# Editing a minibinder against a Campylobacter ureolyticus protein

The target is a lipocalin/cytosolic fatty-acid binding domain-containing protein from Campylobacter ureolyticus.

Target sequence: MKSIFTFLKNRGLLVCFTALILLSGCNNANLTTPKRVIKGDFDIYKFSGTWYEIASMNDANLTNSTINFSVYNNEIKVIKSSTTKDNKVVKDEYKARFGLDDNKSMIEISKFGLVYEPLYIVKIDAYKYALIYGKDHKKLYILSRTKQIPALIEAIYLENAKKDGYNVEDIKWINQK

Starting binder sequence: QPRRRLTFLEYAELFLDYYMDGGDRDGDPEGMELFDELVDGDVDPDPDSPANQALFERLRRVLKRLAAAAA

This is the structural model for those sequences.
Amino acid sequence: MKSIFTFLKNRGLLVCFTALILLSGCNNANLTTPKRVIKGDFDIYKFSGTWYEIASMNDANLTNSTINFSVYNNEIKVIKSSTTKDNKVVKDEYKARFGLDDNKSMIEISKFGLVYEPLYIVKIDAYKYALIYGKDHKKLYILSRTKQIPALIEAIYLENAKKDGYNVEDIKWINQK
Amino acid sequence: QPRRRLTFLEYAELFLDYYMDGGDRDGDPEGMELFDELVDGDVDPDPDSPANQALFERLRRVLKRLAAAAA
């Protein structure tokens, strides 16, 4: 059963069927925005490691911001590192786990392991770029394996955020030196 | 049935999502070349950019081929 579902996903049958429906009925303007990454399609090991935080909704005026996801014993450790305007490096550690939500929360994150909040992984492209939403329209991340993000990918992510109700003017672009 | 016109950005997103959701890459060298170009290339996001016309036609052709193969 598991390998059959993995085989179908890897052959692109589900995606191709979705594309077929969209192409066949697109005149009715019922084309949906791409679905959030569902738990079954998400590979935490490919997602793990260090990401540059290219953009987020953070007012701290940070630079050189990174987020590291490490998987150990079915738990996820998250370390956020950034440089303040005073040139001090700040590191914050969080606990994370796979979400228990339906298909809308891939990861839950907590500072101390007591209260968990969702991180919705909305887009992953080549496991090089990611768009992540928080529980409300006050938290968003654009992550990249490189210090810059291609203009095409950035435009797709901003359009998705706008369509999903984010005020894109509140997004802070973080300088990565 | 007439199709709603999709912008270049919408076609690119649909195509990128196809391969992220487990599209079969082994038998599709044209699709994989296009995927790498969109992910790693210096592509103008403006749907009306003349620099994108050839790329846009490749996107449309590949997506039509994938749709026909799934039928």

All structures and binding outcomes here are computer predictions, not laboratory measurements.

## Design 1: Arg4Asn/Leu16Ala

The predicted consequence of Arg4Asn/Leu16Ala for complex formation is a large loss. Both positions lie in the binder's first helix, where Arg4 brushes target Asn27, Ala29 and Leu31, and Leu16 grazes target Asp125, Ile153 and Ile156. Alanine may remove useful nonpolar surface, but no reliable complex emerges to show this. The starting design is kept.

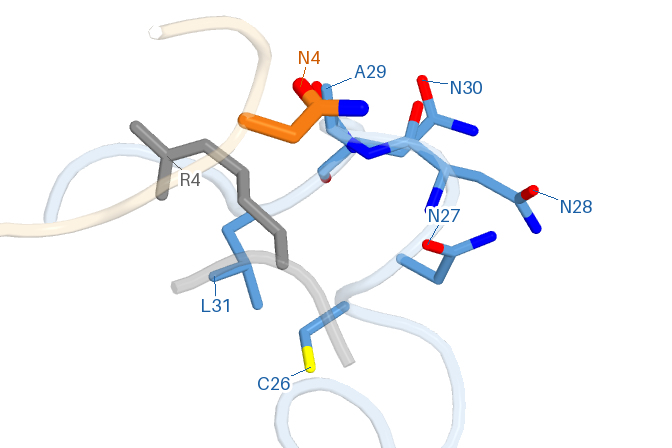
Arg4Asn overlaid on the earlier pose near target Asn27, Ala29 and Leu31, with the old side chain gray, the new one orange and target residues blue. The close-ups each come from a single predicted structure, whose polar contacts are dashed; the text counts only contacts that most of the models share.

## Design 2: Arg3Thr/Arg4Lys

The Arg3Thr/Arg4Lys variant is predicted to bind about as well as the starting design. Both first-helix positions give up their faint target contacts, the pose shifts, and binder Pro45 leaves target Leu152. Neither arginine seems essential, but the edits are not adopted.

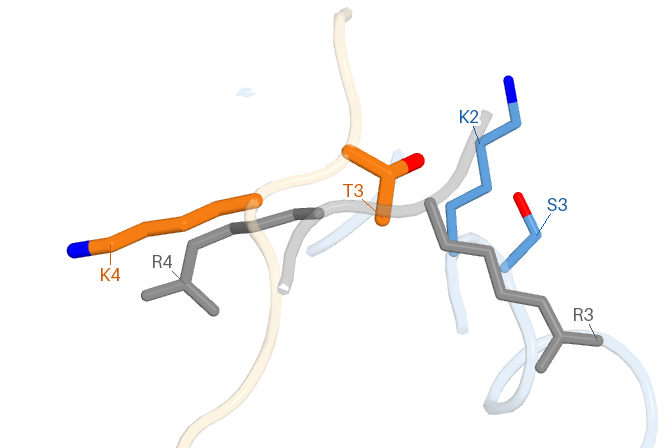
Arg3Thr/Arg4Lys near target Lys2 and Ser3, with the old binder overlaid on the new pose.

## Design 3: Val39Tyr/Leu66Lys

According to the prediction, Val39Tyr/Leu66Lys makes the binder worse at holding the target. In the second helix, Val39 rests against target Ala126 and makes a backbone hydrogen bond to target Tyr129. Tyrosine instead packs against target Tyr129 and Ile153, in a different pose lacking that bond. Its ring may be too bulky for the original arrangement, although third-helix position 66 also changes, trading a light touch on target Cys16 for one on Leu31. Neither edit is kept.

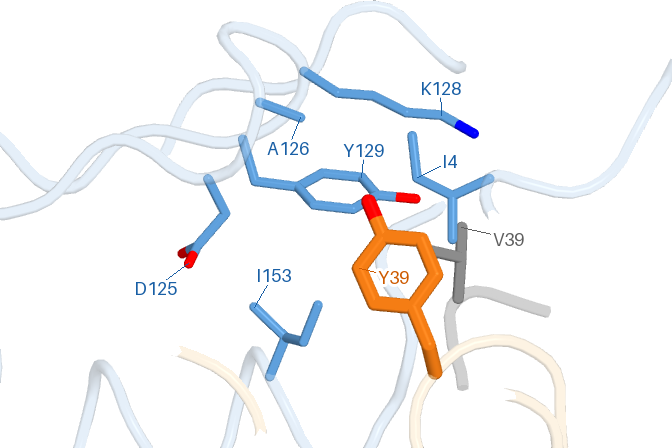
Val39Tyr among target Ala126, Tyr129 and Ile153.

## Design 4: Ala12Glu/Asp21Glu/Asp24Asn/Ala70Tyr

In the model, Ala12Glu/Asp21Glu/Asp24Asn/Ala70Tyr appears to compromise binding severely. Binder Ala12 sits against target Leu152, where a larger, charged side chain would plausibly fit poorly. Binder Asp21 touches target Val15 near the like-charged Asp41, while binder positions 24 and 70 have no lasting contacts. Without a dependable pose the cause is uncertain, and the starting design stands.

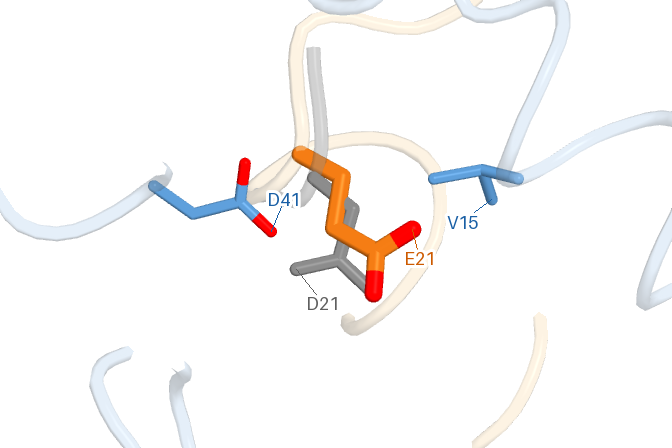
Asp21Glu overlaid on the earlier pose beside target Val15 and Asp41.

## Design 5: Arg3Leu/Asp17Gln/Val39Arg

The Arg3Leu/Asp17Gln/Val39Arg variant is expected to bind far less tightly than the best design so far. Beyond changing the peripheral Arg3, it removes the charge that pairs binder Asp17 with target Lys123 and puts a long, charged residue where valine meets target Ala126. Either could hurt, but no convincing complex is found. The edits are dropped.

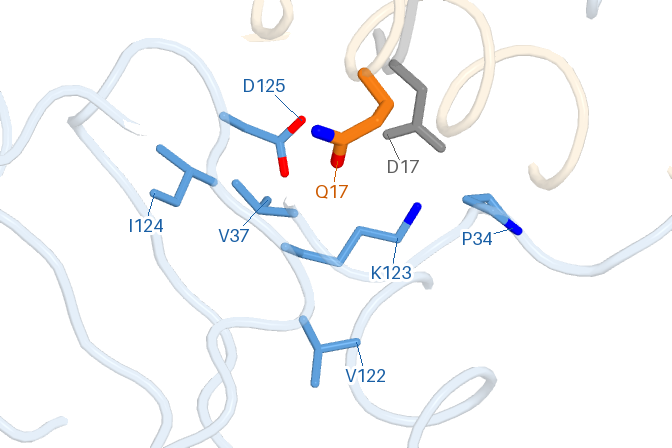
Asp17Gln overlaid on the earlier pose near target Lys123 and Asp125.

## Design 6: Arg4Asn/Leu16His/Tyr18Trp

For Arg4Asn/Leu16His/Tyr18Trp, the computed effect on complex formation is a heavy loss. Histidine brings a polar ring near target Ile153 and Ile156, and tryptophan enlarges a first-helix residue that leans on target Cys16. The variant cannot be placed reliably, so any misfit is conjecture, and it is set aside.

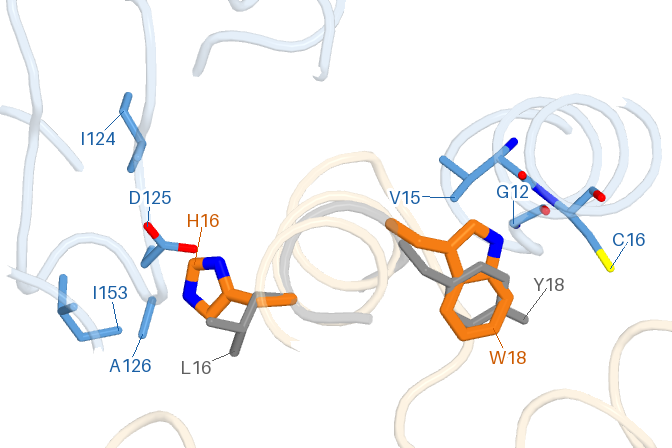
Leu16His/Tyr18Trp overlaid on the earlier pose near target Cys16, Asp125 and Ile153.

## Design 7: Leu16His/Gly23Gln

The Leu16His/Gly23Gln variant is predicted to bind much worse than the starting design, which is retained. Binder Gly23 lies in a loop skimming target Gly12, and the variant has no trustworthy pose. Every replacement of binder Leu16 so far accompanies a large loss, suggesting that it matters more than its light contacts imply, though it never changes alone.

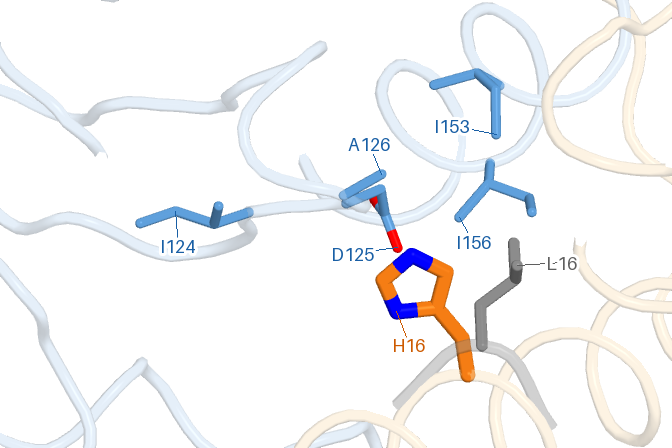
Leu16His overlaid on the earlier pose near target Asp125, Ile153 and Ile156.

## Design 8: Met20Phe/Pro45Leu

By the prediction, Met20Phe/Pro45Leu leaves the binder far worse at holding the target. Flexible Met20, in the first helix, lies against target Ile124 and Tyr127, while loop residue Pro45 covers target Ala151, Leu152 and Ala155. A rigid aromatic ring or a loosened loop could disturb these contacts, but there is no credible pose to inspect. Both edits are discarded.

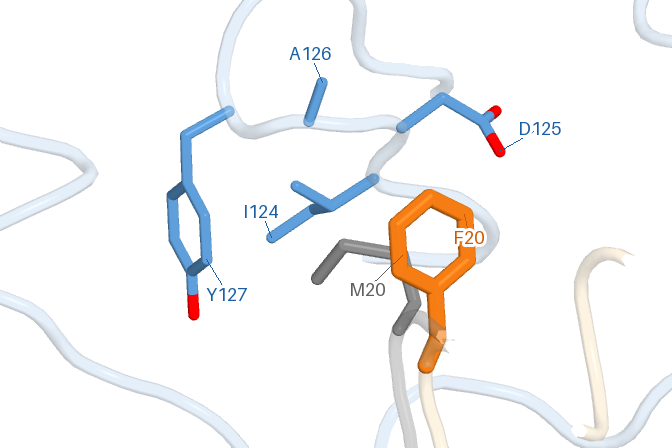
Met20Phe overlaid on the earlier pose beside target Ile124 and Tyr127.

## Design 9: Arg4Lys/Leu38Ile

In the model, Arg4Lys/Leu38Ile appears to boost binding. Second-helix Ile38 packs against target Leu152 as leucine does, and binder Lys4 makes no lasting contact. The pose shifts, and binder Asp21 gains a hydrogen bond to the backbone of target Lys39. Isoleucine's different branching may reseat the helix, although neither edit is tested alone. This becomes the best design so far.

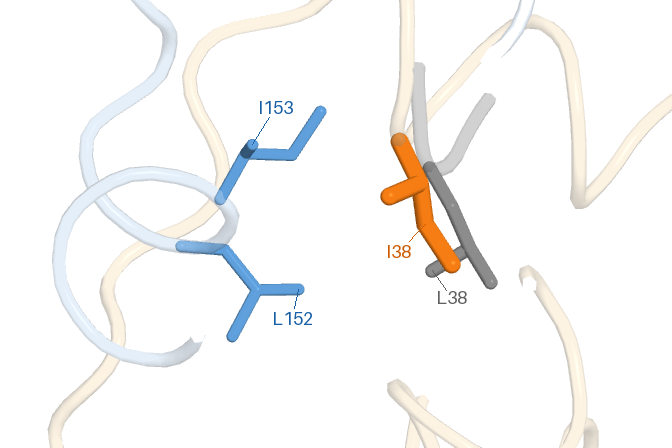
Leu38Ile beside target Leu152 and Ile153.

## Design 10: Phe8Trp/Leu9Glu/Asp40Met

The Phe8Trp/Leu9Glu/Asp40Met variant should, by the prediction, bind far less tightly than the best design so far. It enlarges the ring on target Leu152, places a charge where leucine meets target Ala155 and Ile156, and removes the acid paired with target Lys128. Each is a plausible cost, but no reliable structure distinguishes them. None is carried forward.

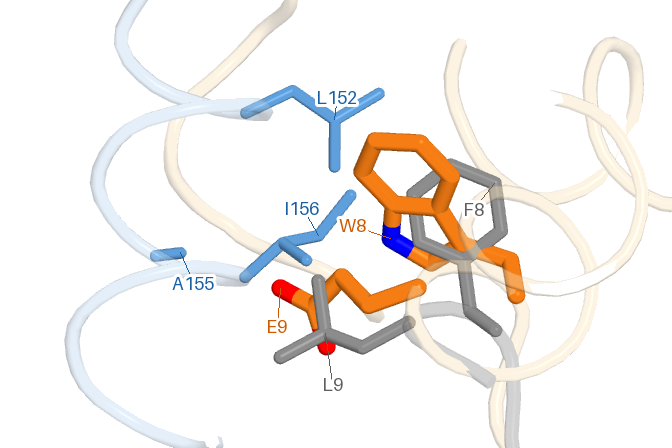
Phe8Trp/Leu9Glu overlaid on the earlier pose near target Leu152, Ala155 and Ile156.

## Design 11: Phe8Tyr/Ala68Glu

With Phe8Tyr/Ala68Glu, the predicted result for complex formation is a loss. Binder Tyr8 still meets target Leu152, and third-helix position 68 stays out of steady contact. Binder Ile38 gains target Ile153, but binder Pro45 loses its packing against target Ala151, Leu152 and Ala155. That loss may explain the decline, and the edits are left behind.

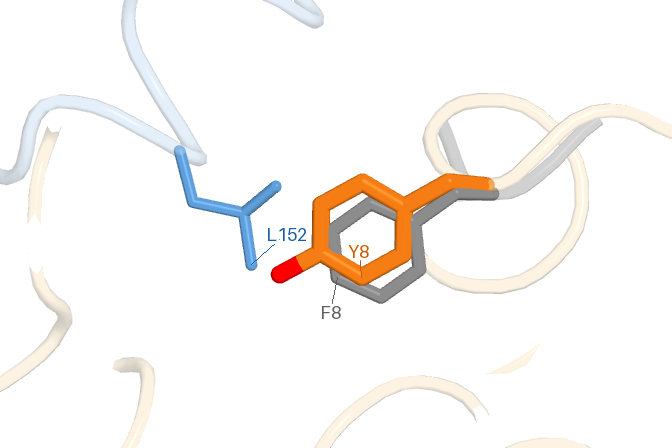
Phe8Tyr beside target Leu152.

## Design 12: Glu13Ser/Met20Arg/Ile38Leu/Val39Ile

The Glu13Ser/Met20Arg/Ile38Leu/Val39Ile variant is expected to bind much worse. First-helix Glu13 forms a salt bridge with target Lys123, hydrogen-bonds to Asn160 and packs against Ile156, roles that a short, neutral serine is unlikely to fill. Arginine adds charge where binder Met20 meets the target's Ile38, Ile124 and Tyr127. With no dependable pose, these effects cannot be separated from those of the milder second-helix edits. Design 9 remains the best so far.

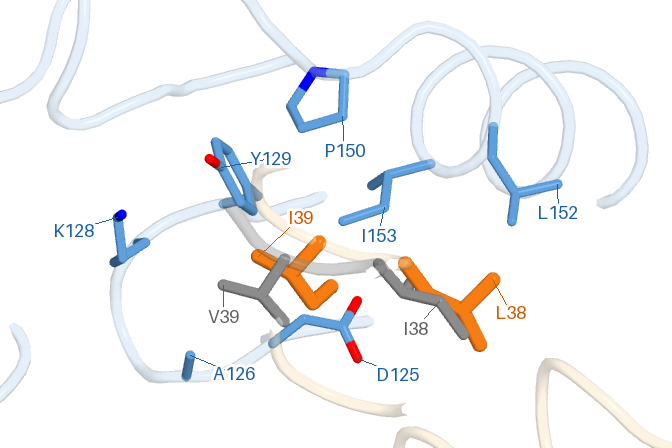
Ile38Leu/Val39Ile overlaid on the earlier pose near target Ala126, Tyr129 and Leu152.

## Design 13: Lys4Leu/Met20Ala

According to the prediction, Lys4Leu/Met20Ala makes the binder about equally good at holding the target. Binder position 4 has no steady contact either way. Binder Ala20 keeps target Ile124 but loses target Ile38 and Tyr127, suggesting that methionine's full reach is dispensable. Design 9 is retained.

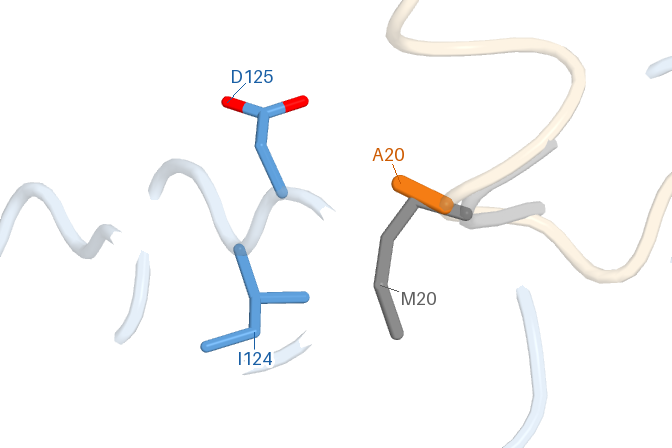
Met20Ala near target Ile124 and Asp125, with the old binder overlaid on the new pose.

## Design 14: Gly23Arg/Val39Ile/Pro45Ala

As modelled, Gly23Arg/Val39Ile/Pro45Ala appears to strengthen binding. Binder Ile39 preserves valine's contact with target Ala126 and its backbone hydrogen bond to Tyr129, and adds packing against Asp125 and Tyr129. In the binder's loops, Ala45 only grazes proline's former partners and Arg23 makes no lasting contact.

As the pose shifts, binder Ile38 reaches target Ile153 and binder Val43 forms a backbone-to-backbone hydrogen bond with target Ala151, while binder Asp21 releases target Lys39. Fuller packing and a freer loop may both contribute. All three edits are carried forward.

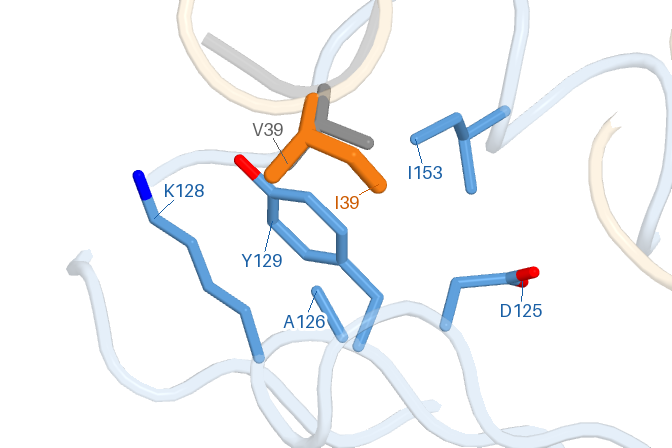
Val39Ile among target Asp125, Ala126 and Tyr129.

## Design 15: Arg5Leu/Glu13Asp/Tyr18Leu/Phe35Tyr

The Arg5Leu/Glu13Asp/Tyr18Leu/Phe35Tyr variant is predicted to bind more tightly than the best design so far. The shorter Asp13 loses glutamate's salt bridge to target Arg36, but keeps the Lys123 bridge, Asn160 hydrogen bond and Ile156 packing. Second-helix Tyr35 still rests on target Ala126 and now hydrogen-bonds to its backbone, presumably through the added hydroxyl.

Binder positions 5 and 18 have no steady contacts before or after. In the shifted pose, binder Leu6 meets target Glu159 and binder Ala45 settles on target Ala151. No single edit can be credited, and all four are kept.

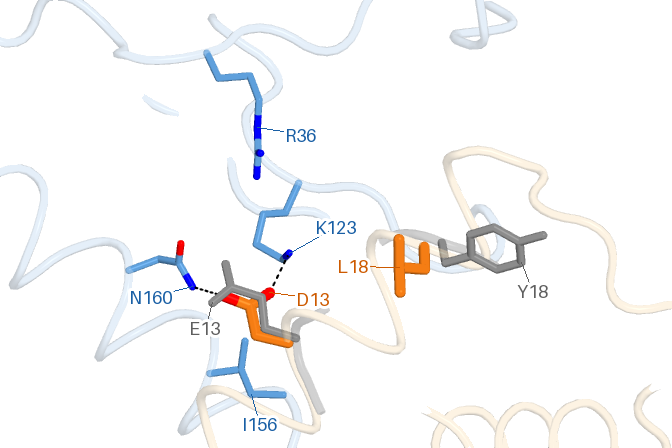
Glu13Asp/Tyr18Leu with target Arg36, Lys123, Ile156 and Asn160.

## What the target wants from a binder

Design 15 is the best overall, with far better predicted binding than the start and a confidently modelled interface. It carries Arg4Lys/Arg5Leu/Glu13Asp/Tyr18Leu/Gly23Arg/Phe35Tyr/Leu38Ile/Val39Ile/Pro45Ala.

Final binder sequence: QPRKLLTFLEYADLFLDLYMDGRDRDGDPEGMELYDEIIDGDVDADPDSPANQALFERLRRVLKRLAAAAA

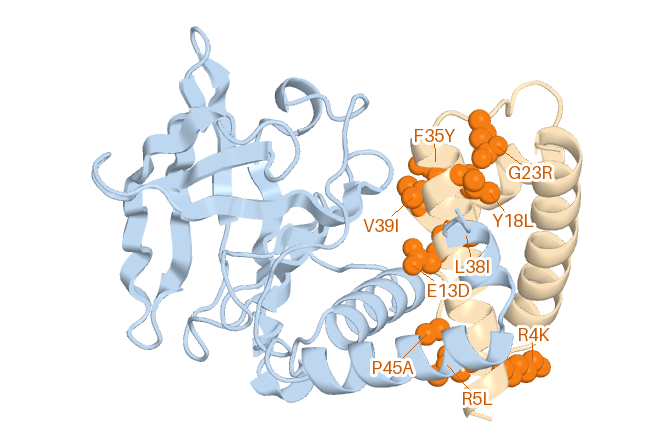
The final complex, with the target pale blue, the binder pale orange and side chains that differ from the start as orange spheres.

The predictions favor nonpolar cover for the target's helix: binder Phe8, Ala12, Ile38 and Val43 around target Leu152, and binder Leu9 on target Ala155. They favor acids at binder positions 13, 17 and 40, facing target Lys123, Arg36 and Lys128. Along target residues 124 to 129, they favor aliphatic Leu16 and Ile39, methionine or alanine at binder position 20, and a hydrogen-bonding Tyr35. Backbone hydrogen bonds at binder positions 39 and 43 complete the interface, with a small Ala45 nearby.

They disfavor designs that put charge at binder positions 9, 12, 20 or 39, enlarge positions 8, 20 or 39 with aromatic residues, replace Leu16, or neutralize the three acids. Because the edits come in groups, each of these preferences is an inference.